The target is a DUF6482 family protein from Pseudomonas aeruginosa.

Target sequence: MNMQDLAGRVQAGHIDALHLVSLEGGIYVLEAQMGGRAYPVEDDLGQPVSLRSVEHARQVLRGLDRVPVSLVS

Starting antibody Fv (residues marked VH or VL, numbered sequentially along each chain; unmarked residues are the target's): VH: QVQLVQSGAEVKKPGSSVKVSCKASGGTFSRGLISWVRQAPGQGLEWMGGIVLFDDTANYAQKFQGRVTITADESTSTAYMELSSLRSEDTAVYYCARREYKRYYSSGHYWGRGTLVTVSS VL: DIQMTQSPSTLSASVGDRVTITCRASEGIDNILAWYQQKPGKAPKLLIYKASSLQSGVPSRFSGSRSGTEFTLTISSLQPDDFATYYCQQRYSGSATFGGGTKVEIK

Backbone model:
């Protein structure tokens, strides 16, 4: 799902959690937990949204505070 | 069912370069991460660097910055690690490892069997 | 790069012993720490991720814990299959540094 879809689904109460996944190389990716499945959060080109730090992730996720965010590996 | 097949053992002279390949099968290649870890005889594991395949961004350990280049070719599902200006201290087994980001909880890392690179004077 | 200080480097133990291995990170890494087992001539095997989560298929005698920047791998009752070398790895920042390793040997 892209960021726009994610925002809409968060408002609709469909998203159980967001997982911030640490990758080797200093990059984090975002997964949305919905209906017992994990969905990558993607940009408009269909690539996973890449985040450079936990602080960067907080900035990108501003306004989605209704959903718990977990740091995973 | 990710499988990683590494290129064969190599013997190199000091000052030369080596390029080790790691061919992946299974999963979605562009959605993964390939890392390179080496182990000198009788020594510990040493992370060299990695490449995030969907971002095409490579990062390197400070120790190897300037000597190591990590690349990937999506069309062949193959990652490469090239180490230049070889020294005898670079004699090691070089492992590639792959992590599929879609299944972080239920799948472990997939590891190649290693490639022995011997640097002899 | 974040340094991982692992201790002890070598540990002699008998079957049935409780074994404890420690890693300390040079800076905060949250819980983004993994533990690996390696036997001679083989690639490492993941045991623990996220500091304390057991990888599928790993025996329950293995456990991990965290206190601040200090991480511990525990084997509650050592088995013959557990004589191996163990490594921690942090995956929090741009480099994914390993600890120096702990070789667990038969006493």
């Amino acid at each position: 799902m892209n960021m726009q879809d994610l925002a809409g689904r968060v408002q609709a109460g469909h998203i159980d959690a967001l997982h911030l996944v640490s990758l080797e190389g200093g990059i984090y990716v975002l997964e949305a937990q919905m209906g017992g499945r994990a969905y990558p959060v993607e940009d408009d080109l269909g690539q996973p949204v890449s985040l450079r730090s936990v602080e960067h992730a907080r900035q990108v996720l501003r306004g989605l505070d209704r959903v718990p965010v977990s740091l995973v590996s | 069912q990710v499988q990683l097949v590494q290129s064969g053992a190599e013997v190199k002279k000091p000052g030369s370069s080596v390029k080790v390949s790691c061919k992946a099968s299974g999963g979605t290649f562009s959605r993964g991460l390939i890392s390179w870890v080496r182990q000198a005889p009788g020594q510990g594991l040493e992370w060299m660097g990695g490449i995030v395949l969907f971002d095409d961004t490579a990062n390197y350990a400070q120790k190897f910055q300037g000597r190591v280049t990590i690349t990937a070719d999506e069309s062949t599902s193959t990652a490469y690690m090239e180490l230049s200006s070889l020294r005898s201290e670079d004699t090691a087994v070089y492992y590639c490892a792959r992590r599929e980001y879609k299944r972080y909880y239920s799948s472990g890392h997939y590891w190649g069997r290693g490639t022995l690179v011997t640097v002899s004077s | 790069d974040i340094q991982m200080t692992q201790s002890p480097s070598t540990l002699s133990a008998s079957v049935g012993d409780r074994v404890t291995i420690t890693c300390r990170a040079s800076e905060g890494i949250d819980n983004i720490l993994a533990w690996y087992q390696q036997k001679p001539g083989k690639a490492p095997k993941l045991l623990i991720y996220k500091a304390s989560s057991l990888q599928s298929g790993v025996p329950s005698r293995f456990s991990g814990s965290r206190s601040g920047t200090e991480f511990t791998l525990t084997i509650s009752s050592l088995q013959p299959d557990d004589f191996a070398t163990y490594y921690c790895q942090q995956r929090y920042s741009g480099s994914a540094t390993f600890g120096g390793g702990t070789k667990v040997e038969i006493k």

All structures and changes in binding here are predicted, not measured.

What do VH Ala58 to Ile (CDR-H2), VH Arg99 to Val (CDR-H3) and VL Arg91 to Lys (CDR-L3) do to the starting design?

Prediction: The modelled interface improves greatly, making this mutant the running best. Both arginines hydrogen-bonded to Ser22. Now VH Val99 packs against Leu23, VL Lys91 still rests on Glu24, and VH Ile58 makes no steady contact. Valine plausibly suits the hydrophobic Leu23 better than arginine does.

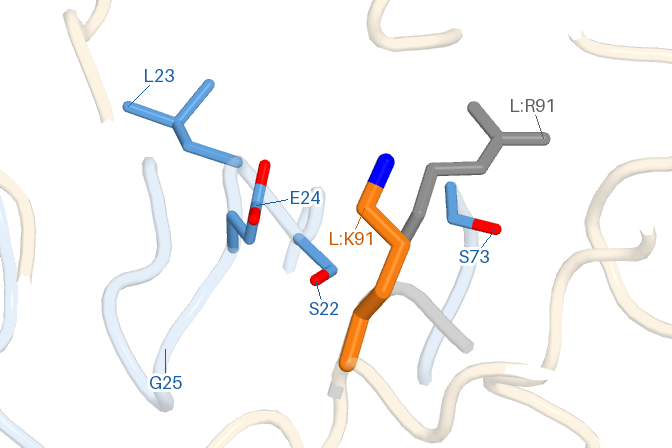
VL Arg91 to Lys near Ser22 and Glu24, with the old side chain gray, the new one orange and the target blue. Each close-up shows one of several predicted models, with close polar atoms joined by dashes; the description keeps to bonds found in a majority of the models.

How does the running best respond to VH Asp55 to Asn (CDR-H2), VH Tyr104 to Phe and VH Ser106 to Thr (both CDR-H3)?

Prediction: Modelled binding is essentially unchanged, and the running best stays. VH Asn55 keeps the hydrogen bond to Ser50, and VH Phe104 preserves tyrosine's contacts with Glu31 and Ala38. VH Thr106 trades a bond to the Ser22 backbone for packing on Leu23.

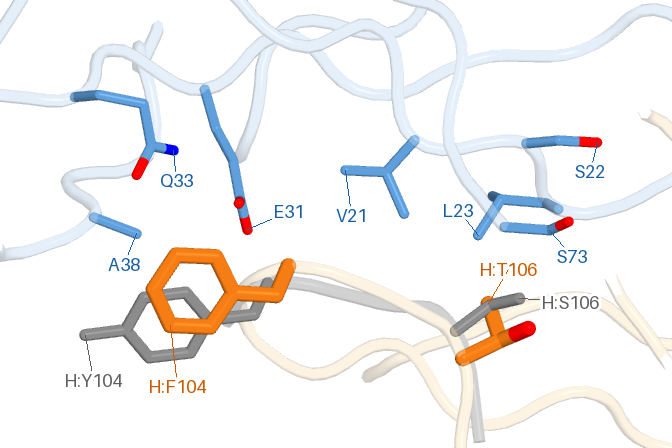
VH Tyr104 to Phe and Ser106 to Thr near Leu23, Glu31 and Ala38.

What if VH Ser106 to Thr comes with VL Asn31 to Asp (CDR-L1) and VL Ala96 to Ser (CDR-L3)?

Prediction: This mutant is predicted to bind more tightly and becomes the running best. VL Ser96 hydrogen-bonds to the backbone of Gly25, which alanine only grazed, so its hydroxyl may explain the gain. VH Thr106 loses the Ser22 bond, and VL residue 31 still just brushes Leu71.

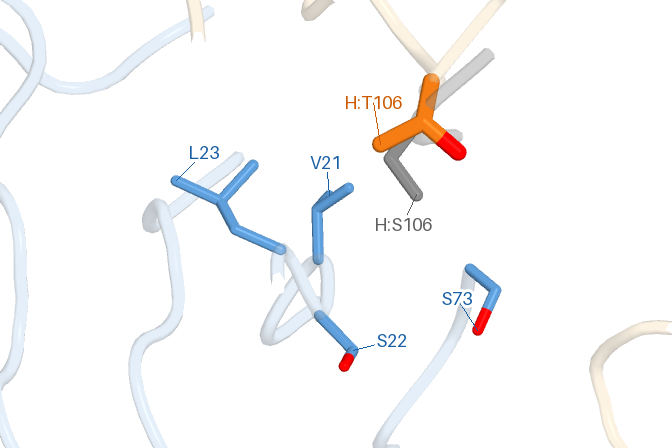
VH Ser106 to Thr near Val21, Ser22 and Leu23.

What follows from VH Tyr101 to Trp (CDR-H3), VL Asp30 to Arg (CDR-L1) and VL Tyr92 to Trp (CDR-L3)?

Prediction: The modelled interface deteriorates sharply. VL Trp92 lies against Tyr28, losing tyrosine's backbone bond there and its packing on Val54 and Leu71. VH Trp101 keeps the Glu31 bond but shifts from Val21 and Leu23 toward Pro40 and Pro48, while VL Arg30 stays on Leu71. The larger rings may fit poorly.

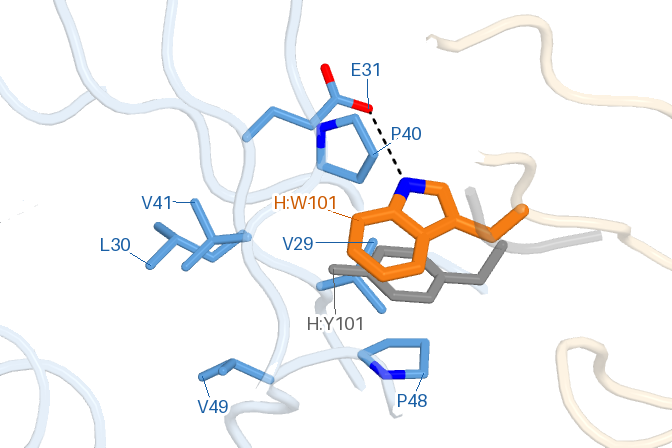
VH Tyr101 to Trp near Val29, Glu31 and Pro48, with the old binder laid onto the new pose.

How does a mutant with VH Thr106 to Pro, VL Asp30 to Asn and VL Ile32 to Phe (CDR-L1) fare?

Prediction: It is predicted to bind far more weakly. VL Phe32 spreads from Leu71 onto Ser22, Tyr28, Val72 and Ser73, but VL Asn30 slips from Leu71 and VH Pro106 loses threonine's faint contacts. VL Tyr92 also leaves Val54, so the new ring may be displacing its neighbours.

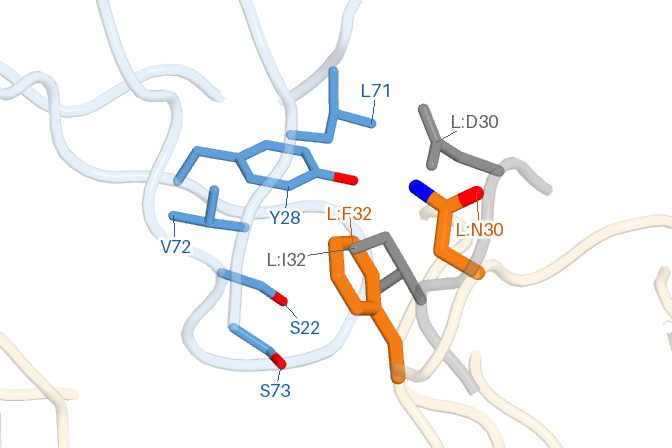
VL Ile32 to Phe and Asp30 to Asn near Tyr28 and Leu71.

What about VH Asp55 to Asn alongside VL Ser93 to Asn and VL Gly94 to Glu (both CDR-L3)?

Prediction: The modelled interface improves, and these substitutions join the running best. VH Asn55 keeps the Ser50 bond and adds one to the Pro48 backbone, as an amide donor can. VL residue 93 still pairs with Gly26 through its backbone, and 94 still skims Gly25 and Gly26. The Pro48 bond may help, though it was absent from the earlier VH Asn55 mutant.

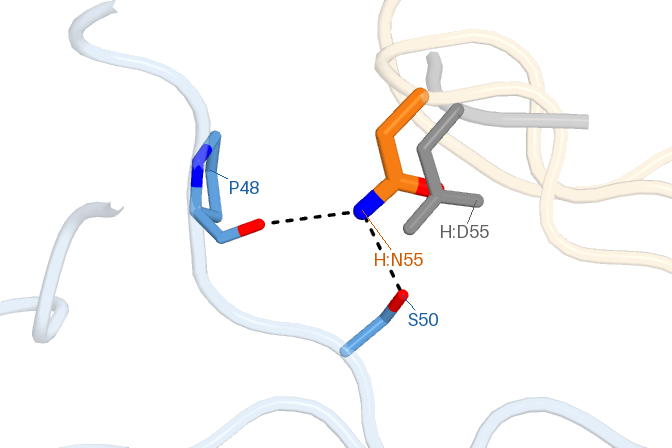
VH Asp55 to Asn near Pro48 and Ser50.

What comes of VH Arg31 to Ala (CDR-H1), VH Tyr104 to Ile and VL Lys91 to Arg?

Prediction: Modelled binding holds about level, and the running best is kept. VH Ala31 lets go of Pro48 and VH Ile104 of Ala38, suggesting these contacts matter little. VL Arg91 matches lysine's packing on Glu24 and backbone bond to Gly26.

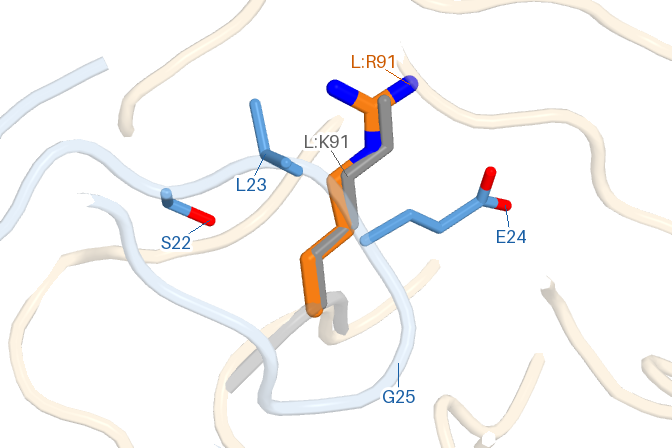
VL Lys91 to Arg near Glu24 and Gly25.

And if VL Lys91 to Arg accompanies VH Val99 to Arg and VL Asn93 to Ser?

Prediction: Much weaker binding is predicted. VH Arg99 bonds to the Leu23 backbone in place of valine's packing, and VL Ser96 loses its Gly25 bond. Both substituted VL residues keep their contacts. Since VL Arg91 was just tolerated, suspicion falls on the other substitutions.

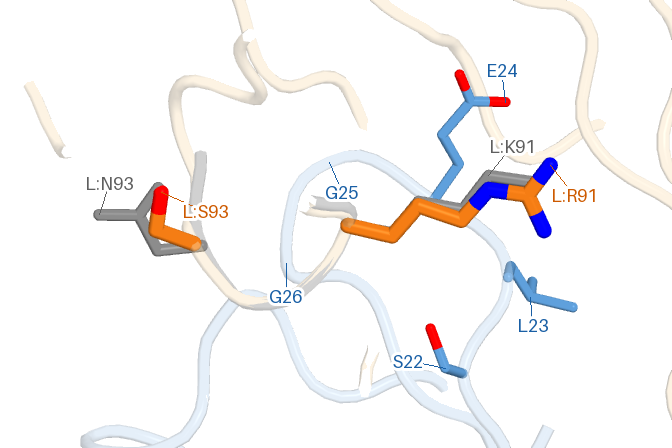
VL Lys91 to Arg and Asn93 to Ser near Glu24 and Gly26.

What is the effect of VH Phe54 to Leu (CDR-H2), VH Asn55 to Phe and VL Glu94 to Arg?

Prediction: The modelled interface deteriorates severely, with no reliable placement of the antibody, so new contacts cannot be read. VH Phe54 had packed on Pro48, and VL Glu94 hardly met the target. Phenylalanine cannot supply VH Asn55's side-chain hydrogen bonding, which is one possible cause.

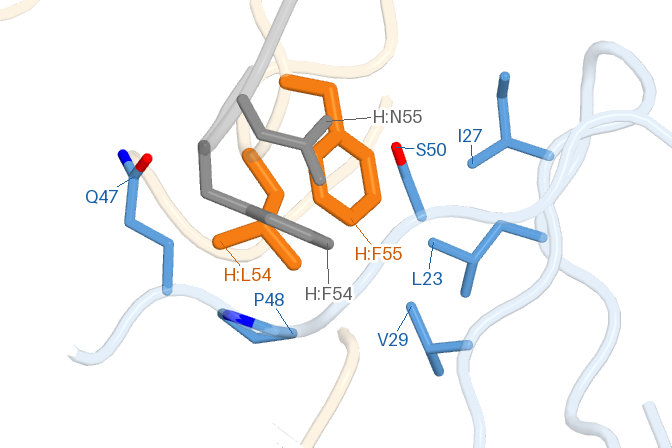
VH Asn55 to Phe and Phe54 to Leu near Pro48 and Ser50.

Where do VH Ile58 to Ala, VH Val99 to His and VL Asn93 to Ser lead?

Prediction: To far weaker modelled binding. VH His99 still packs on Leu23 and adds a backbone bond, VH residue 58 still grazes Arg52, and VL Ser93 keeps Gly26. VL Ser96 again loses Gly25. A larger, polar residue may fit badly at VH 99, but both such mutants also carry VL Ser93.

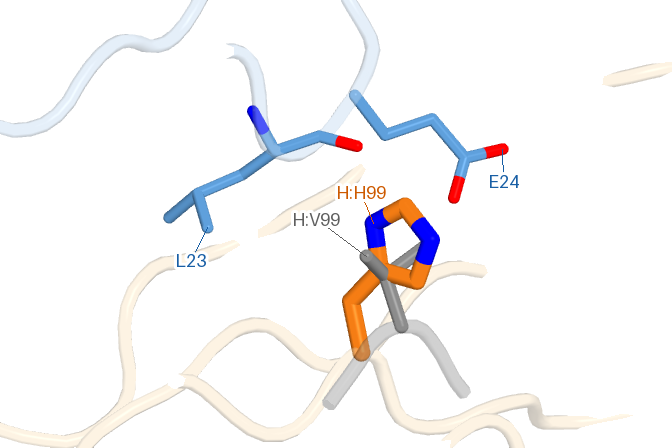
VH Val99 to His near Leu23 and Glu24.

How do VH Arg31 to Lys, VH Asn55 to Asp and VL Asp30 to Tyr affect binding?

Prediction: The mutant is expected to bind more weakly. VH Asp55 holds Ser50 but loses the Pro48 bond, consistent with a carboxylate being unable to donate to a backbone carbonyl. VH Lys31 loosens from Pro48, while VL Tyr30 stays against Leu71.

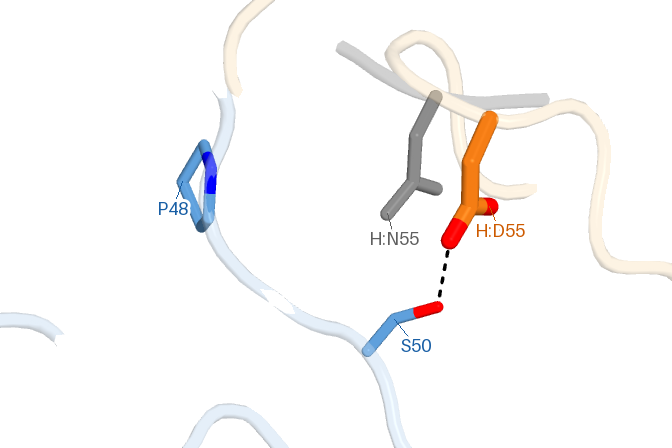
VH Asn55 to Asp near Pro48 and Ser50.

What happens with VL Lys50 to Gly (CDR-L2), VL Lys91 to Tyr and VL Tyr92 to Phe?

Prediction: The modelled interface deteriorates markedly. VL Gly50 has no side chain to cover Val72 and Ser73. VL Tyr91 packs on Ser22 and Glu24 but loses the Gly26 bond, and VL Phe92 keeps the Tyr28 bond while leaving Val54 and Leu71. Any of these losses could contribute.

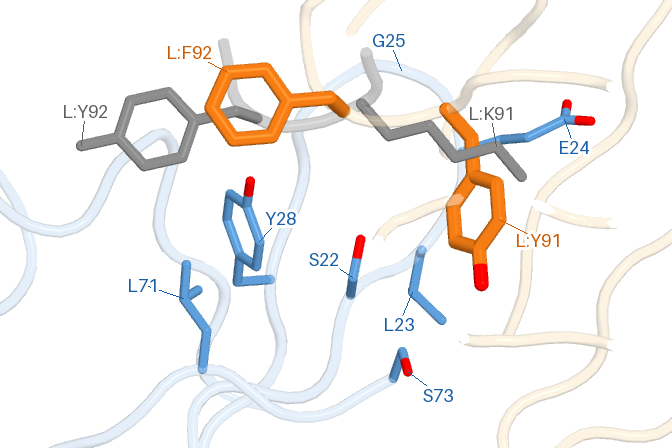
VL Lys91 to Tyr and Tyr92 to Phe near Glu24, Tyr28 and Leu71.

What results from VH Ile58 to Asn, VH Tyr101 to Arg and VH Tyr104 to His?

Prediction: Modelled binding scarcely changes, leaving the running best in place. VH Arg101 gives up Val29 and Pro48 but packs on Val21 and forms a salt bridge with Glu31, which may compensate. VH Asn58 gains a backbone bond to Arg52, and VH His104 moves from Ala38 to Arg37.

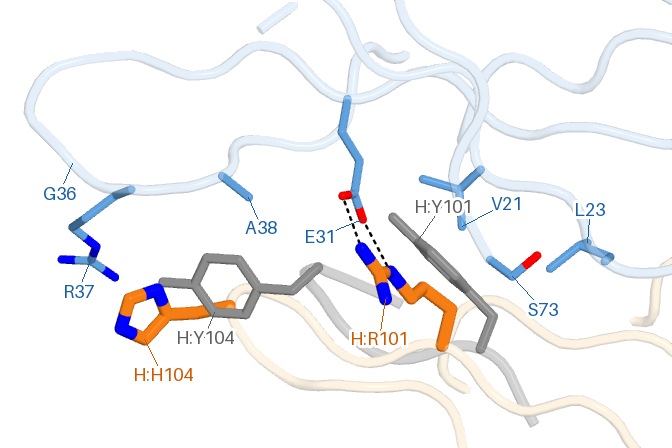
VH Tyr101 to Arg and Tyr104 to His near Val21, Glu31 and Arg37.

How about VH Asn59 to Glu (CDR-H2), VL Lys50 to Trp and VL Glu94 to Thr?

Prediction: This mutant is predicted to bind much more weakly. VH Glu59 stays on Ile27 and gains a salt bridge with Arg52, but forfeits backbone bonds to Gly25 and Arg52 that may be worth more. VL Trp50 adds Val21 to lysine's contacts, VL Thr94 remains peripheral, and VL Tyr92 loses Val54.

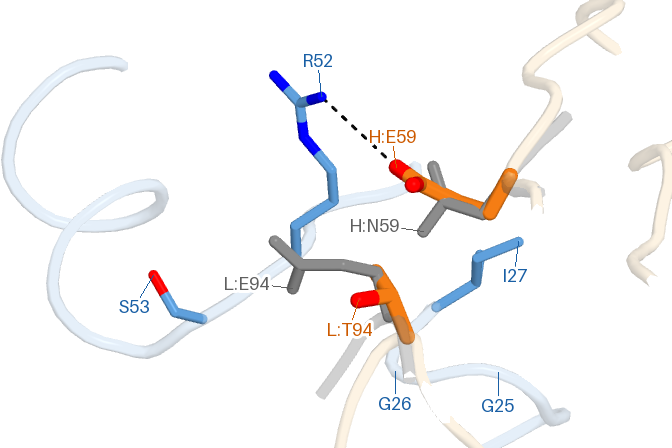
VH Asn59 to Glu and VL Glu94 to Thr near Gly25, Ile27 and Arg52.

What do VH Leu33 to Gln (CDR-H1), VH Tyr101 to Phe and VL Tyr92 to Ile bring?

Prediction: A steep deterioration of the modelled interface, with the pose too uncertain to assign contacts. Glutamine puts a polar group where VH Leu33 met Leu23, Glu24 and Ile27. VH Phe101 lacks a hydroxyl for Glu31, and VL Ile92 lacks the ring that covered Val54 and Leu71. Their effects cannot be separated.

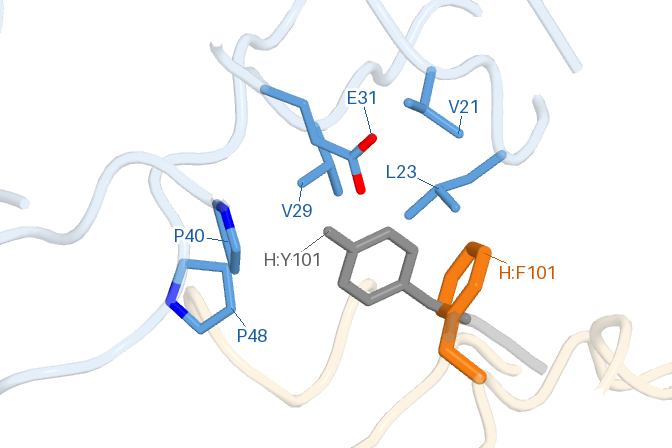
VH Tyr101 to Phe near Val29 and Glu31, with the mutant laid onto the earlier pose.

What is the outcome of VH Gly50 to Pro (CDR-H2), VH Phe54 to Leu and VH Lys102 to Asn (CDR-H3)?

Prediction: Weaker binding is expected. VH Leu54 moves from Pro48 to Gln47, perhaps because a ring packs better against proline. VH Pro50 barely reaches the target, like glycine, and VH Asn102 loses a faint touch on Glu31. VL Gln89's bond to Glu24 also disappears.

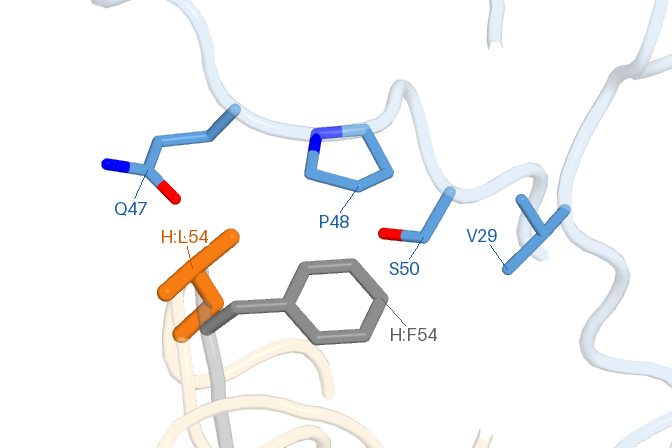
VH Phe54 to Leu near Gln47 and Pro48.

How does the running best take VH Tyr101 to Lys, VL Asp30 to Glu and VL Ser96 to Thr?

Prediction: The modelled interface deteriorates. VH Lys101 turns from Val29, Glu31 and Pro48 toward Val21, Ser22 and Leu23, missing the salt bridge arginine made. VL Glu30 stays on Leu71. VL Thr96 keeps the Gly25 bond but may crowd Glu24, which loses its bond from VL Gln89.

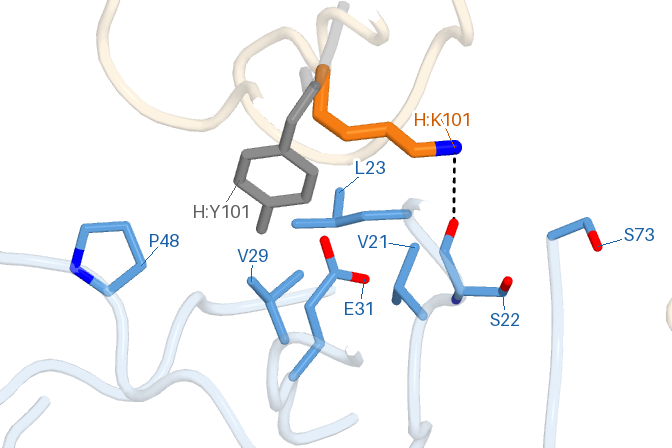
VH Tyr101 to Lys near Ser22, Leu23 and Glu31.

The best design overall, predicted to bind far more tightly than the start, carries VH Asn55, Ile58, Val99 and Thr106 with VL Asp31, Lys91, Asn93, Glu94 and Ser96: VH: QVQLVQSGAEVKKPGSSVKVSCKASGGTFSRGLISWVRQAPGQGLEWMGGIVLFNDTINYAQKFQGRVTITADESTSTAYMELSSLRSEDTAVYYCARVEYKRYYTSGHYWGRGTLVTVSS VL: DIQMTQSPSTLSASVGDRVTITCRASEGIDDILAWYQQKPGKAPKLLIYKASSLQSGVPSRFSGSRSGTEFTLTISSLQPDDFATYYCQQKYNESSTFGGGTKVEIK

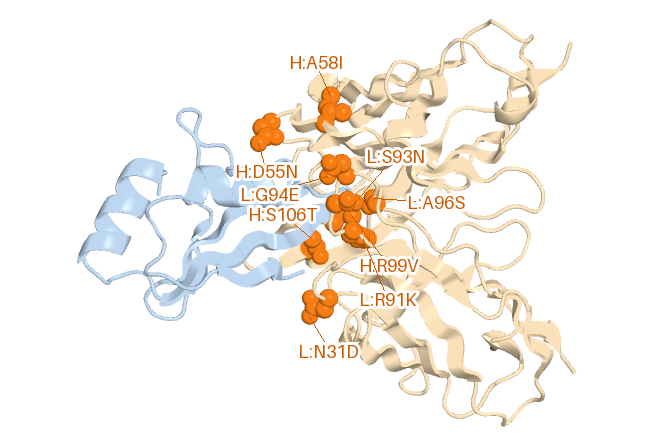
The final complex, with the target pale blue, the binder pale orange and side chains that differ from the start as orange spheres.

Although no substitution was tested alone, the predictions favor a close fit around the target's Leu23 to Tyr28. Hydrophobic VH Leu33 and Val99 cover Leu23, while VH Ser35, VH Trp47 and VL Gln89 hydrogen-bond to Glu24. Small polar side chains, VH Asn59 and VL Ser96, bond to the Gly25 backbone, and VL residues 91 and 93 pair with Gly26.

Around this core, the predictions favor VL Tyr92 on Val54 and Leu71, VL Lys50 on Val72 and Ser73, and VH Phe54 and Asn55 at Pro48 and Ser50. Tyrosine or arginine at VH 101 can engage Glu31, and VH 31 and 104 appear tolerant. They disfavor large polar residues at VH 99, bulky rings at VL 32 and 50, replacing VL Tyr92, and trading VH Asn59's backbone bonds for a salt bridge.